# Interface edits in an antibody Fv modelled against a Fusobacterium protein

The target was a DUF3139 domain-containing protein from Fusobacterium.

Target sequence: MDKFKNYLKSFFLFWIIVTLSIGSYHYWKVNGRYHKPEWYRNYEILELNGRKYAIINYDKKSDKFLIVEAIIQDNELILDMKKRVFSDLINVPICHKKFKAVKAIK

Starting Fv, numbered sequentially along each chain: VH: QVQLVQSGAEVKKPGASVKVSCKAFGYDFTSSFLHWVRQAPGQGLEWVGWIHAGLDITNYAQKFQGRVTMTRDTSISTAYMELSRLRSDDTAVYYCARPRYGRFPQFIWGQGTMVTVSS VL: DIQMTQSPSSVSASVGDRVTIACRASESINSFLNWYQQRPGKAPQLLIYAASTLLSGVPSRFSGSGSGTDFTLTINSLQPEDFATYYCQQYKSERYTFGGGTKLEIK

Backbone model:
Amino acid sequence: MDKFKNYLKSFFLFWIIVTLSIGSYHYWKVNGRYHKPEWYRNYEILELNGRKYAIINYDKKSDKFLIVEAIIQDNELILDMKKRVFSDLINVPICHKKFKAVKAIK
Amino acid sequence: QVQLVQSGAEVKKPGASVKVSCKAFGYDFTSSFLHWVRQAPGQGLEWVGWIHAGLDITNYAQKFQGRVTMTRDTSISTAYMELSRLRSDDTAVYYCARPRYGRFPQFIWGQGTMVTVSS
Amino acid sequence: DIQMTQSPSSVSASVGDRVTIACRASESINSFLNWYQQRPGKAPQLLIYAASTLLSGVPSRFSGSGSGTDFTLTINSLQPEDFATYYCQQYKSERYTFGGGTKLEIK
Repeated sequence: MDKFKNYLKSFFLFWIIVTLSIGSYHYWKVNGRYHKPEWYRNYEILELNGRKYAIINYDKKSDKFLIVEAIIQDNELILDMKKRVFSDLINVPICHKKFKAVKAIK
Repeated sequence: QVQLVQSGAEVKKPGASVKVSCKAFGYDFTSSFLHWVRQAPGQGLEWVGWIHAGLDITNYAQKFQGRVTMTRDTSISTAYMELSRLRSDDTAVYYCARPRYGRFPQFIWGQGTMVTVSS
Repeated sequence: DIQMTQSPSSVSASVGDRVTIACRASESINSFLNWYQQRPGKAPQLLIYAASTLLSGVPSRFSGSGSGTDFTLTINSLQPEDFATYYCQQYKSERYTFGGGTKLEIK
């Protein structure tokens, strides 16, 4: 009888720990992992006279793109947020591959 | 309305330089590319280069590298194209042109500037 | 720079004819190609961008096709206003280049 009660206690404790661990991992994944800056995402790029620019946003009212100078290392972007300009991109070839920004210089 | 107004015709001798101006009206000069295209009499179109007034960056056709300089003065919304060491085959009409804003990439052209290079 | 070769250099045709103009790039330009029409004494006008997309207001008798290095402009059922010079132009490179032009003349 006492061994059976101990097995039941161990069984429920095990599943409580598993449930809390899964819940903590899920909570961390949803809340802790995704508290990243707005710039931490994938961007299309273009190149102008040897300099690379990431297309950050599109302003619908002015029909212009916000572009930011960037450095590409190992398919990842370092954004120079000080060097940003609104521009039309008519007849400008854009690289369709998106690159993840991992750092922003302010 | 959007408009590009160029400087007047010029006659130059071989070896001289010419500087053509293009004043922009009716749009945000600093947010657009401005292209320079030339056409010799009876000949085809030839792209010379572009300048982005906001980024102050340029790109030139290989043929003109080392002879052309494109600049701008954003305070008066004016772009310039200077071509040095002129020769007779530089005789052409020089156009500035910009993309029209909107869904359709039609260009707006300046009226052209005739540059004649003769002895 | 990417070389653009147009052929033929001139075409004589009649109203109602179908005309095809070819443009070849020295290397792949994907679909980054414009087609322009220039009437005598006028500035060039864009007809087609991205190799095949007609600009709004361009008659449907104009069509563009191709990708990579070989491109065509086709005019179905020529009209009197279509007699002009046509240029292709690549924008794959930052250094644009035009084809040599094709003059379309009335027969």

Every structure and effect on binding described here was computed rather than measured.

## 1. VH H52F and VL Y96R

Once VH H52F and VL Y96R were introduced, predicted binding persisted essentially unaltered. VH residue 52 exchanged a hydrogen bond to target S87 for packing against target V85 and S87, while VL residue 96 lost its bond to the target N91 backbone. The individual effects could not be separated, and the starting design remained the template.

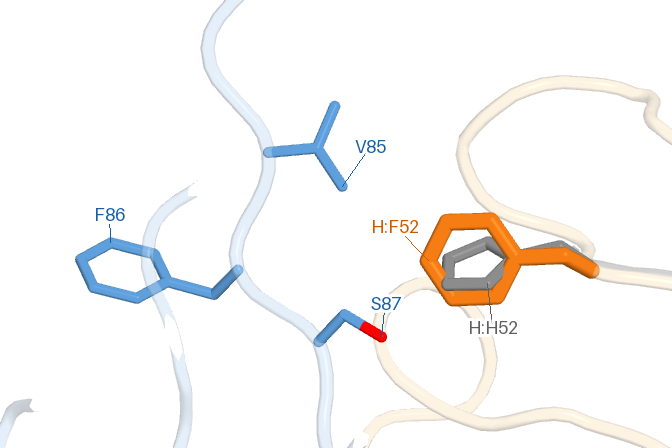
VH H52F near target V85, F86 and S87, with the old side chain gray, the new one orange and target residues blue. The close-ups each come from a single predicted structure, whose polar contacts are dashed; some don't hold up in repeat predictions, and the text doesn't count them.

## 2. VH P99Q

The model suggested that VH P99Q left affinity far higher than before. The CDR-H3 proline had rested against target I90, whereas glutamine found no stable partner. However, VH F33 now met target I90, and VH R100 hydrogen-bonded to the backbone of target S62 and D63, although some contacts with target N91, V92 and P93 disappeared. Removing proline may have freed the loop to settle more favorably. This mutant became the template.

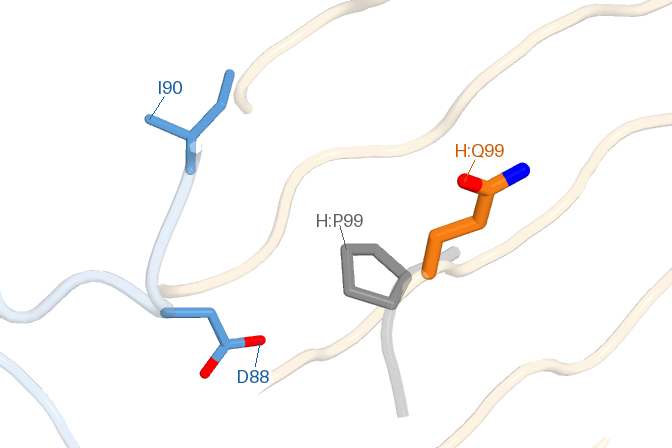
VH P99Q with target D88 and I90.

## 3. VH H52F

Modelled with the target, the VH H52F mutant was seemingly a far weaker binder. The CDR-H2 histidine had hydrogen-bonded to target S87, which a phenyl ring cannot do, but the mutant could not be placed reliably enough to examine its contacts.

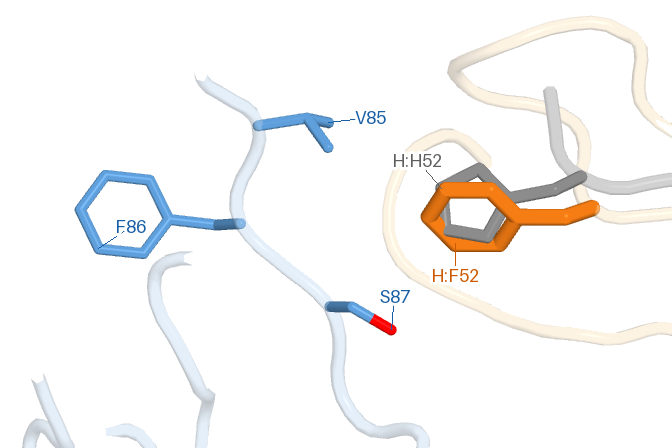
VH H52F with target V85, F86 and S87.

## 4. VH S31N and VL E94K

Once VH S31N and VL E94K were introduced, the predicted interaction weakened greatly. In the template, VH S31 hydrogen-bonded to target K64 and, backbone to backbone, to target D88, while VL E94 bonded to the target N49 backbone. No dependable arrangement emerged for the mutant, and neither edit could be blamed alone.

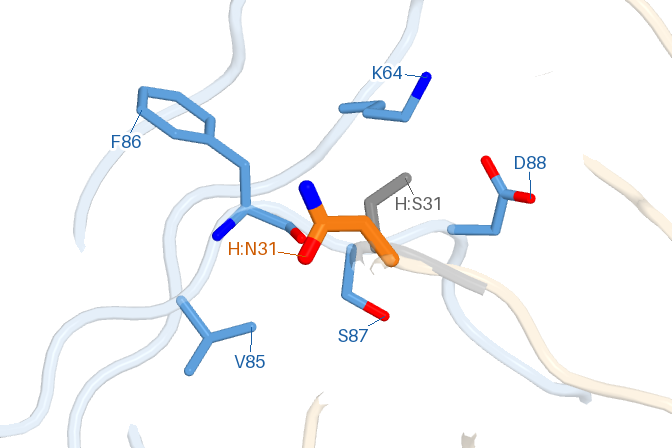
VH S31N with target K64 and V85 through D88.

## 5. VH R100K

The model suggested that VH R100K raised affinity. In CDR-H3, arginine had formed salt bridges with target D63 and D88 and bonded to the backbone of target S62 and D63. Lysine kept only the D63 bridge and packing against D88, but the VH F104 backbone gained a hydrogen bond to target D63. The smaller cation perhaps let the loop fit this acidic patch better. The edit was carried forward.

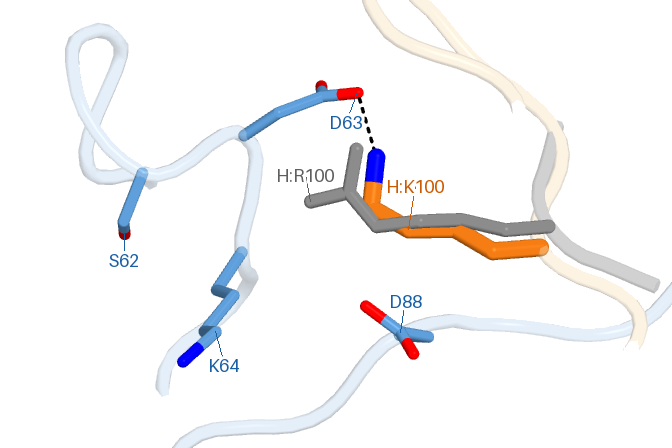
VH R100K with target S62, D63, K64 and D88.

## 6. VL E94T

In the modelled complex, the VL E94T mutant appeared to bind more weakly than the template. Threonine at this CDR-L3 position touched target V92 but lacked glutamate's bond to the target N49 backbone, and VH CDR-H2 lost packing against target N49, R51 and I90. The side chain was probably too short to replace glutamate.

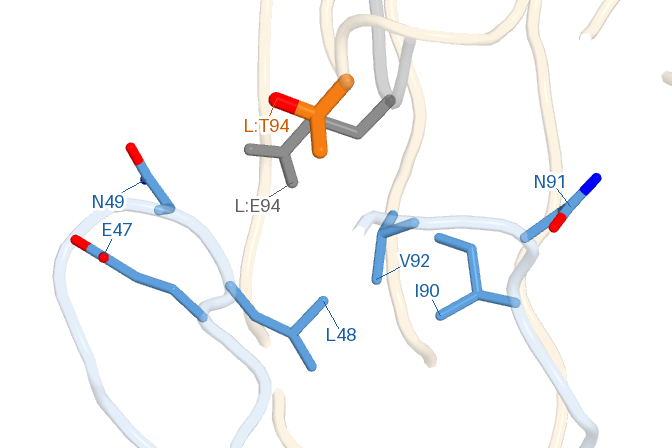
VL E94T with target N49, V92 and their neighbors.

## 7. VL E94V

With VL E94V in place, the computed interaction weakened. Valine lost the bond to target N49 without finding a lasting alternative, and VH I57 parted from target R51 and Y53. A short, nonpolar side chain seemed poorly suited to a polar backbone partner.

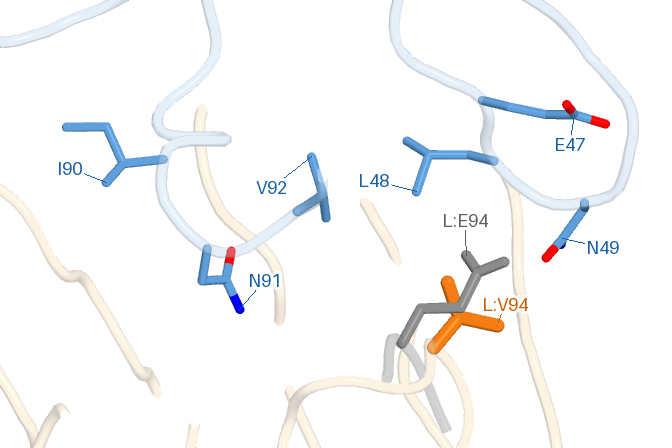
VL E94V with target E47 through N49 and I90 through V92.

## 8. VL F32Y and VL E94H

According to the model, VL F32Y with VL E94H lowered affinity. Tyrosine in CDR-L1 lay against target N91, as phenylalanine had, while histidine traded the bond to target N49 for contact with target L48. The earlier mutants made loss of glutamate the likelier cause, although this pair did not isolate it.

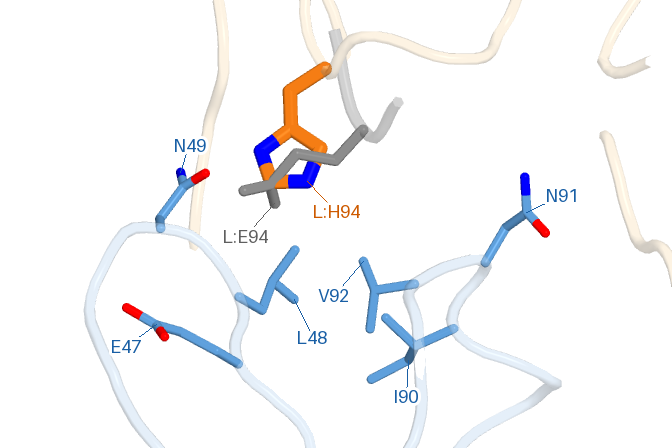
VL E94H with target L48, N49 and their neighbors.

## 9. VH H52F

Modelled on the template that now included VH K100, the VH H52F mutant was seemingly a far weaker binder. Phenylalanine leaned against target V85 and S87 without the hydrogen bond, and VH W50 and I57 lost contact with target I90 and R51, respectively. Histidine's polar ring apparently mattered here, although the first mutant suggested that its value depended on the surrounding sequence.

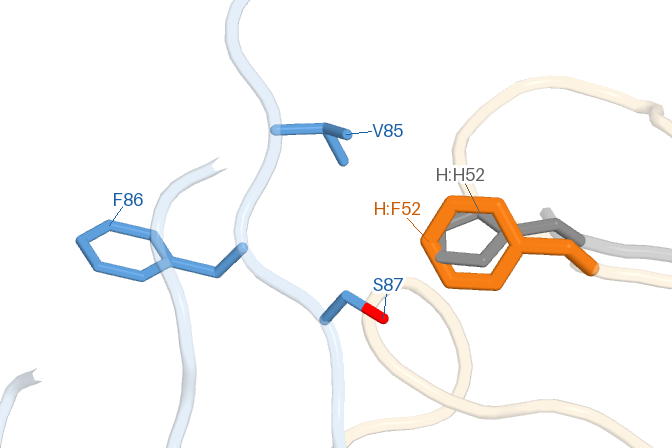
VH H52F beside target V85, F86 and S87.

## 10. VH H52L and VH F104S

Once VH H52L and VH F104S were introduced, predicted binding fell sharply. Leucine only grazed target L48 and S87, forfeiting histidine's hydrogen bond. Serine preserved the backbone bond to target D63 but not phenylalanine's packing there. Either loss could have contributed.

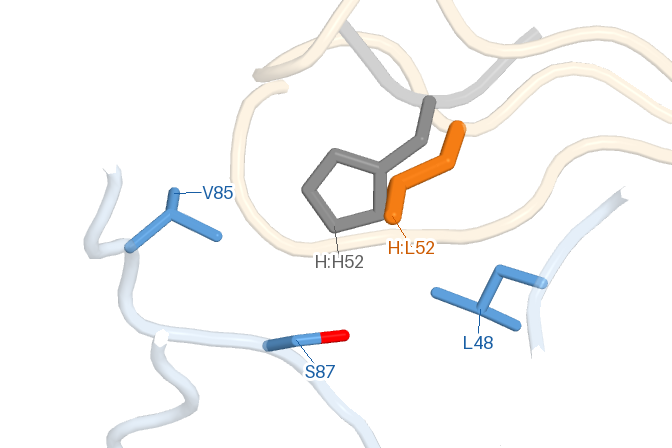
VH H52L with target L48, V85 and S87.

## 11. VH F33W

The model suggested that VH F33W left affinity far lower. The CDR-H1 phenylalanine had nestled against target L48, L89 and I90, whereas tryptophan met only L48 and I90. The bond from VH S32 to target D88 and packing of VH W50 against target I90 also vanished. Despite new contacts elsewhere, the larger ring probably fitted this hydrophobic patch poorly.

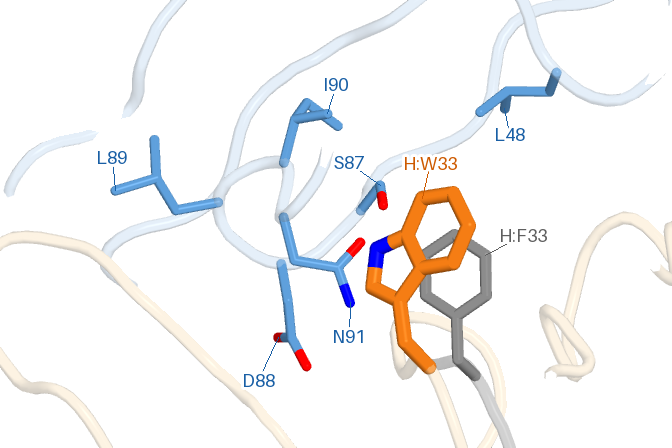
VH F33W with target L48 and S87 through N91.

## 12. VH S31K

The modelled VH S31K mutant seemed no different as a binder. This CDR-H1 residue lost its hydrogen bond to target K64, kept its backbone bond to target D88, and gained contacts with target F86 and S87. Meanwhile, target K64 lost its salt bridge with VH D28 and lay near the similarly charged VH R98. Gains and losses may have cancelled, and the template was retained.

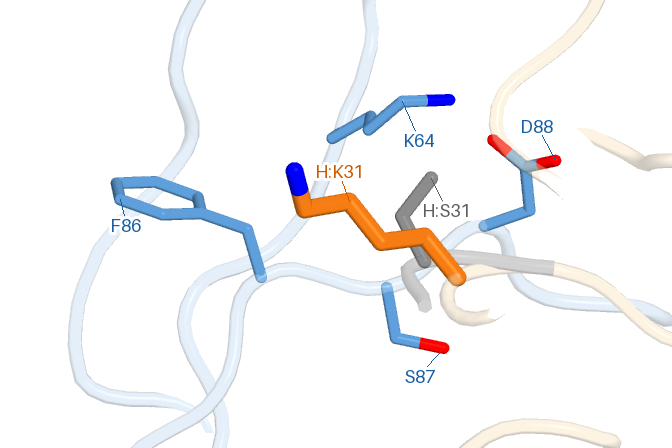
VH S31K with target K64, F86, S87 and D88.

## 13. VH N59Y and VH Y101M

After VH N59Y and VH Y101M were introduced, the predicted interaction weakened. VH residue 59 in CDR-H2 still met target N49, while methionine in CDR-H3 brushed target D63, as tyrosine had, and also target L89. These contacts did not explain the decline.

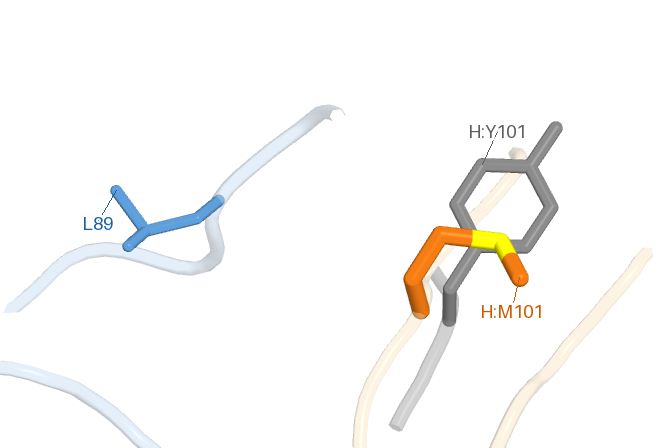
VH Y101M with target L89.

## 14. VH Y101H

The model indicated that VH Y101H reduced affinity. Tyrosine had only skimmed target D63, and histidine made similarly faint contacts with target D63, L89 and N91. VH W50 lost its packing against target I90, so the effect may have been indirect.

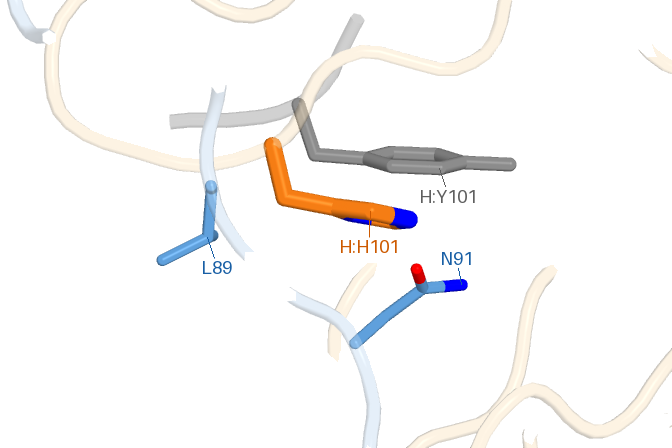
VH Y101H with target L89 and N91.

## 15. VH S31Q and VH G102N

Modelled in complex, the mutant carrying VH S31Q and VH G102N was seemingly a stronger binder. Glutamine gave up the hydrogen bond to target K64 but still lay against it, reached target F86 and kept the backbone bond to target D88. Asparagine, like glycine, scarcely met target D63. VH Q99 gained a hydrogen bond to the target L89 backbone, which perhaps helped offset the lost salt bridge between VH D28 and target K64. Neither edit could be credited alone, and both entered the template.

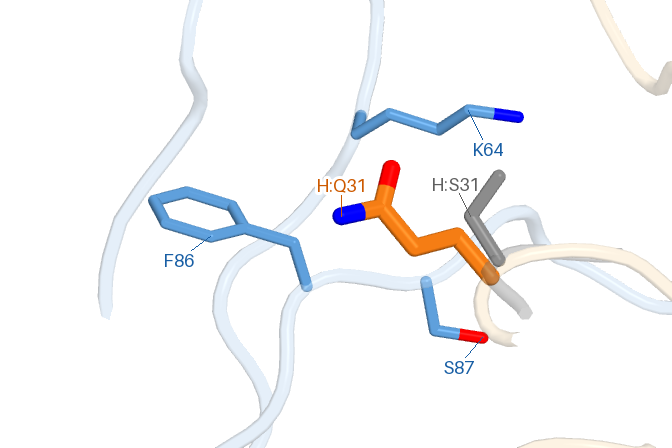
VH S31Q with target K64, F86 and S87, the old binder superimposed on the new pose.

## 16. VL E94Q

Once VL E94Q was introduced, the computed interaction weakened. Glutamine kept the bond to target N49, added one to the target E47 backbone and exchanged packing on target L48 for V92, while VH Q99 lost its bond to target L89. Hydrogen bonding to N49 was thus apparently insufficient. Glutamate's charge may have mattered, although no salt bridge explained why.

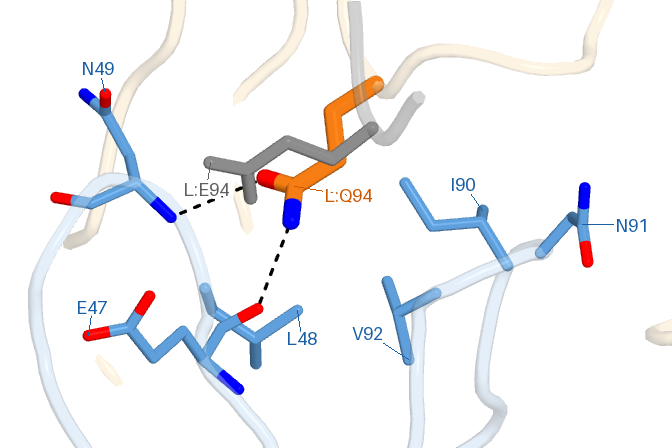
VL E94Q with target E47 through N49 and I90 through V92.

## The resulting design

The best design was mutant 15, which carried VH S31Q, P99Q, R100K and G102N with VL unchanged. It was predicted to bind far better than the starting Fv, through a confidently modelled interface.

Final sequence: VH: QVQLVQSGAEVKKPGASVKVSCKAFGYDFTQSFLHWVRQAPGQGLEWVGWIHAGLDITNYAQKFQGRVTMTRDTSISTAYMELSRLRSDDTAVYYCARQKYNRFPQFIWGQGTMVTVSS VL: DIQMTQSPSSVSASVGDRVTIACRASESINSFLNWYQQRPGKAPQLLIYAASTLLSGVPSRFSGSGSGTDFTLTINSLQPEDFATYYCQQYKSERYTFGGGTKLEIK

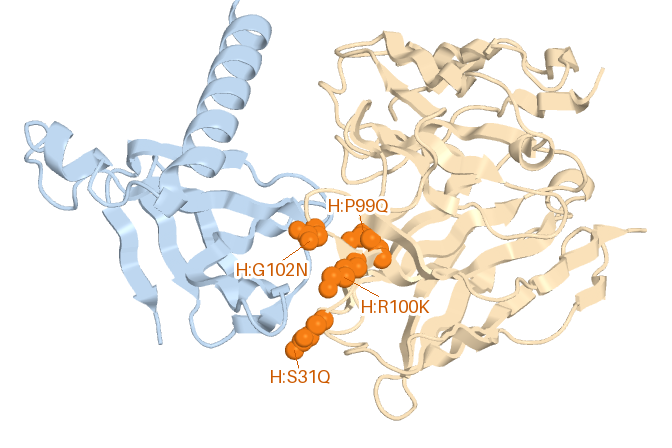
The final complex, with the target pale blue, the binder pale orange and side chains that differ from the start as orange spheres.

The predictions favored a hydrophobic center, with VH F33 against target L48, L89 and I90, VH W50 against target I90, and VH L55 and I57 over the target strands around Y53. Around it, they favored specific hydrogen-bonding side chains: VH H52 for target S87 and VL E94 for the target N49 backbone. In CDR-H3, they preferred glutamine to proline at VH 99 and lysine to arginine at VH 100. VH 31 accepted long polar side chains that reached target F86 while preserving the backbone bond to target D88, although glutamine was tested only alongside VH N102.

The predictions argued against enlarging VH F33 to tryptophan, placing a nonpolar residue at VH 52 once VH Q99 was present, or replacing VL E94. They also favored keeping VH Y101, despite its slight direct contact with the target.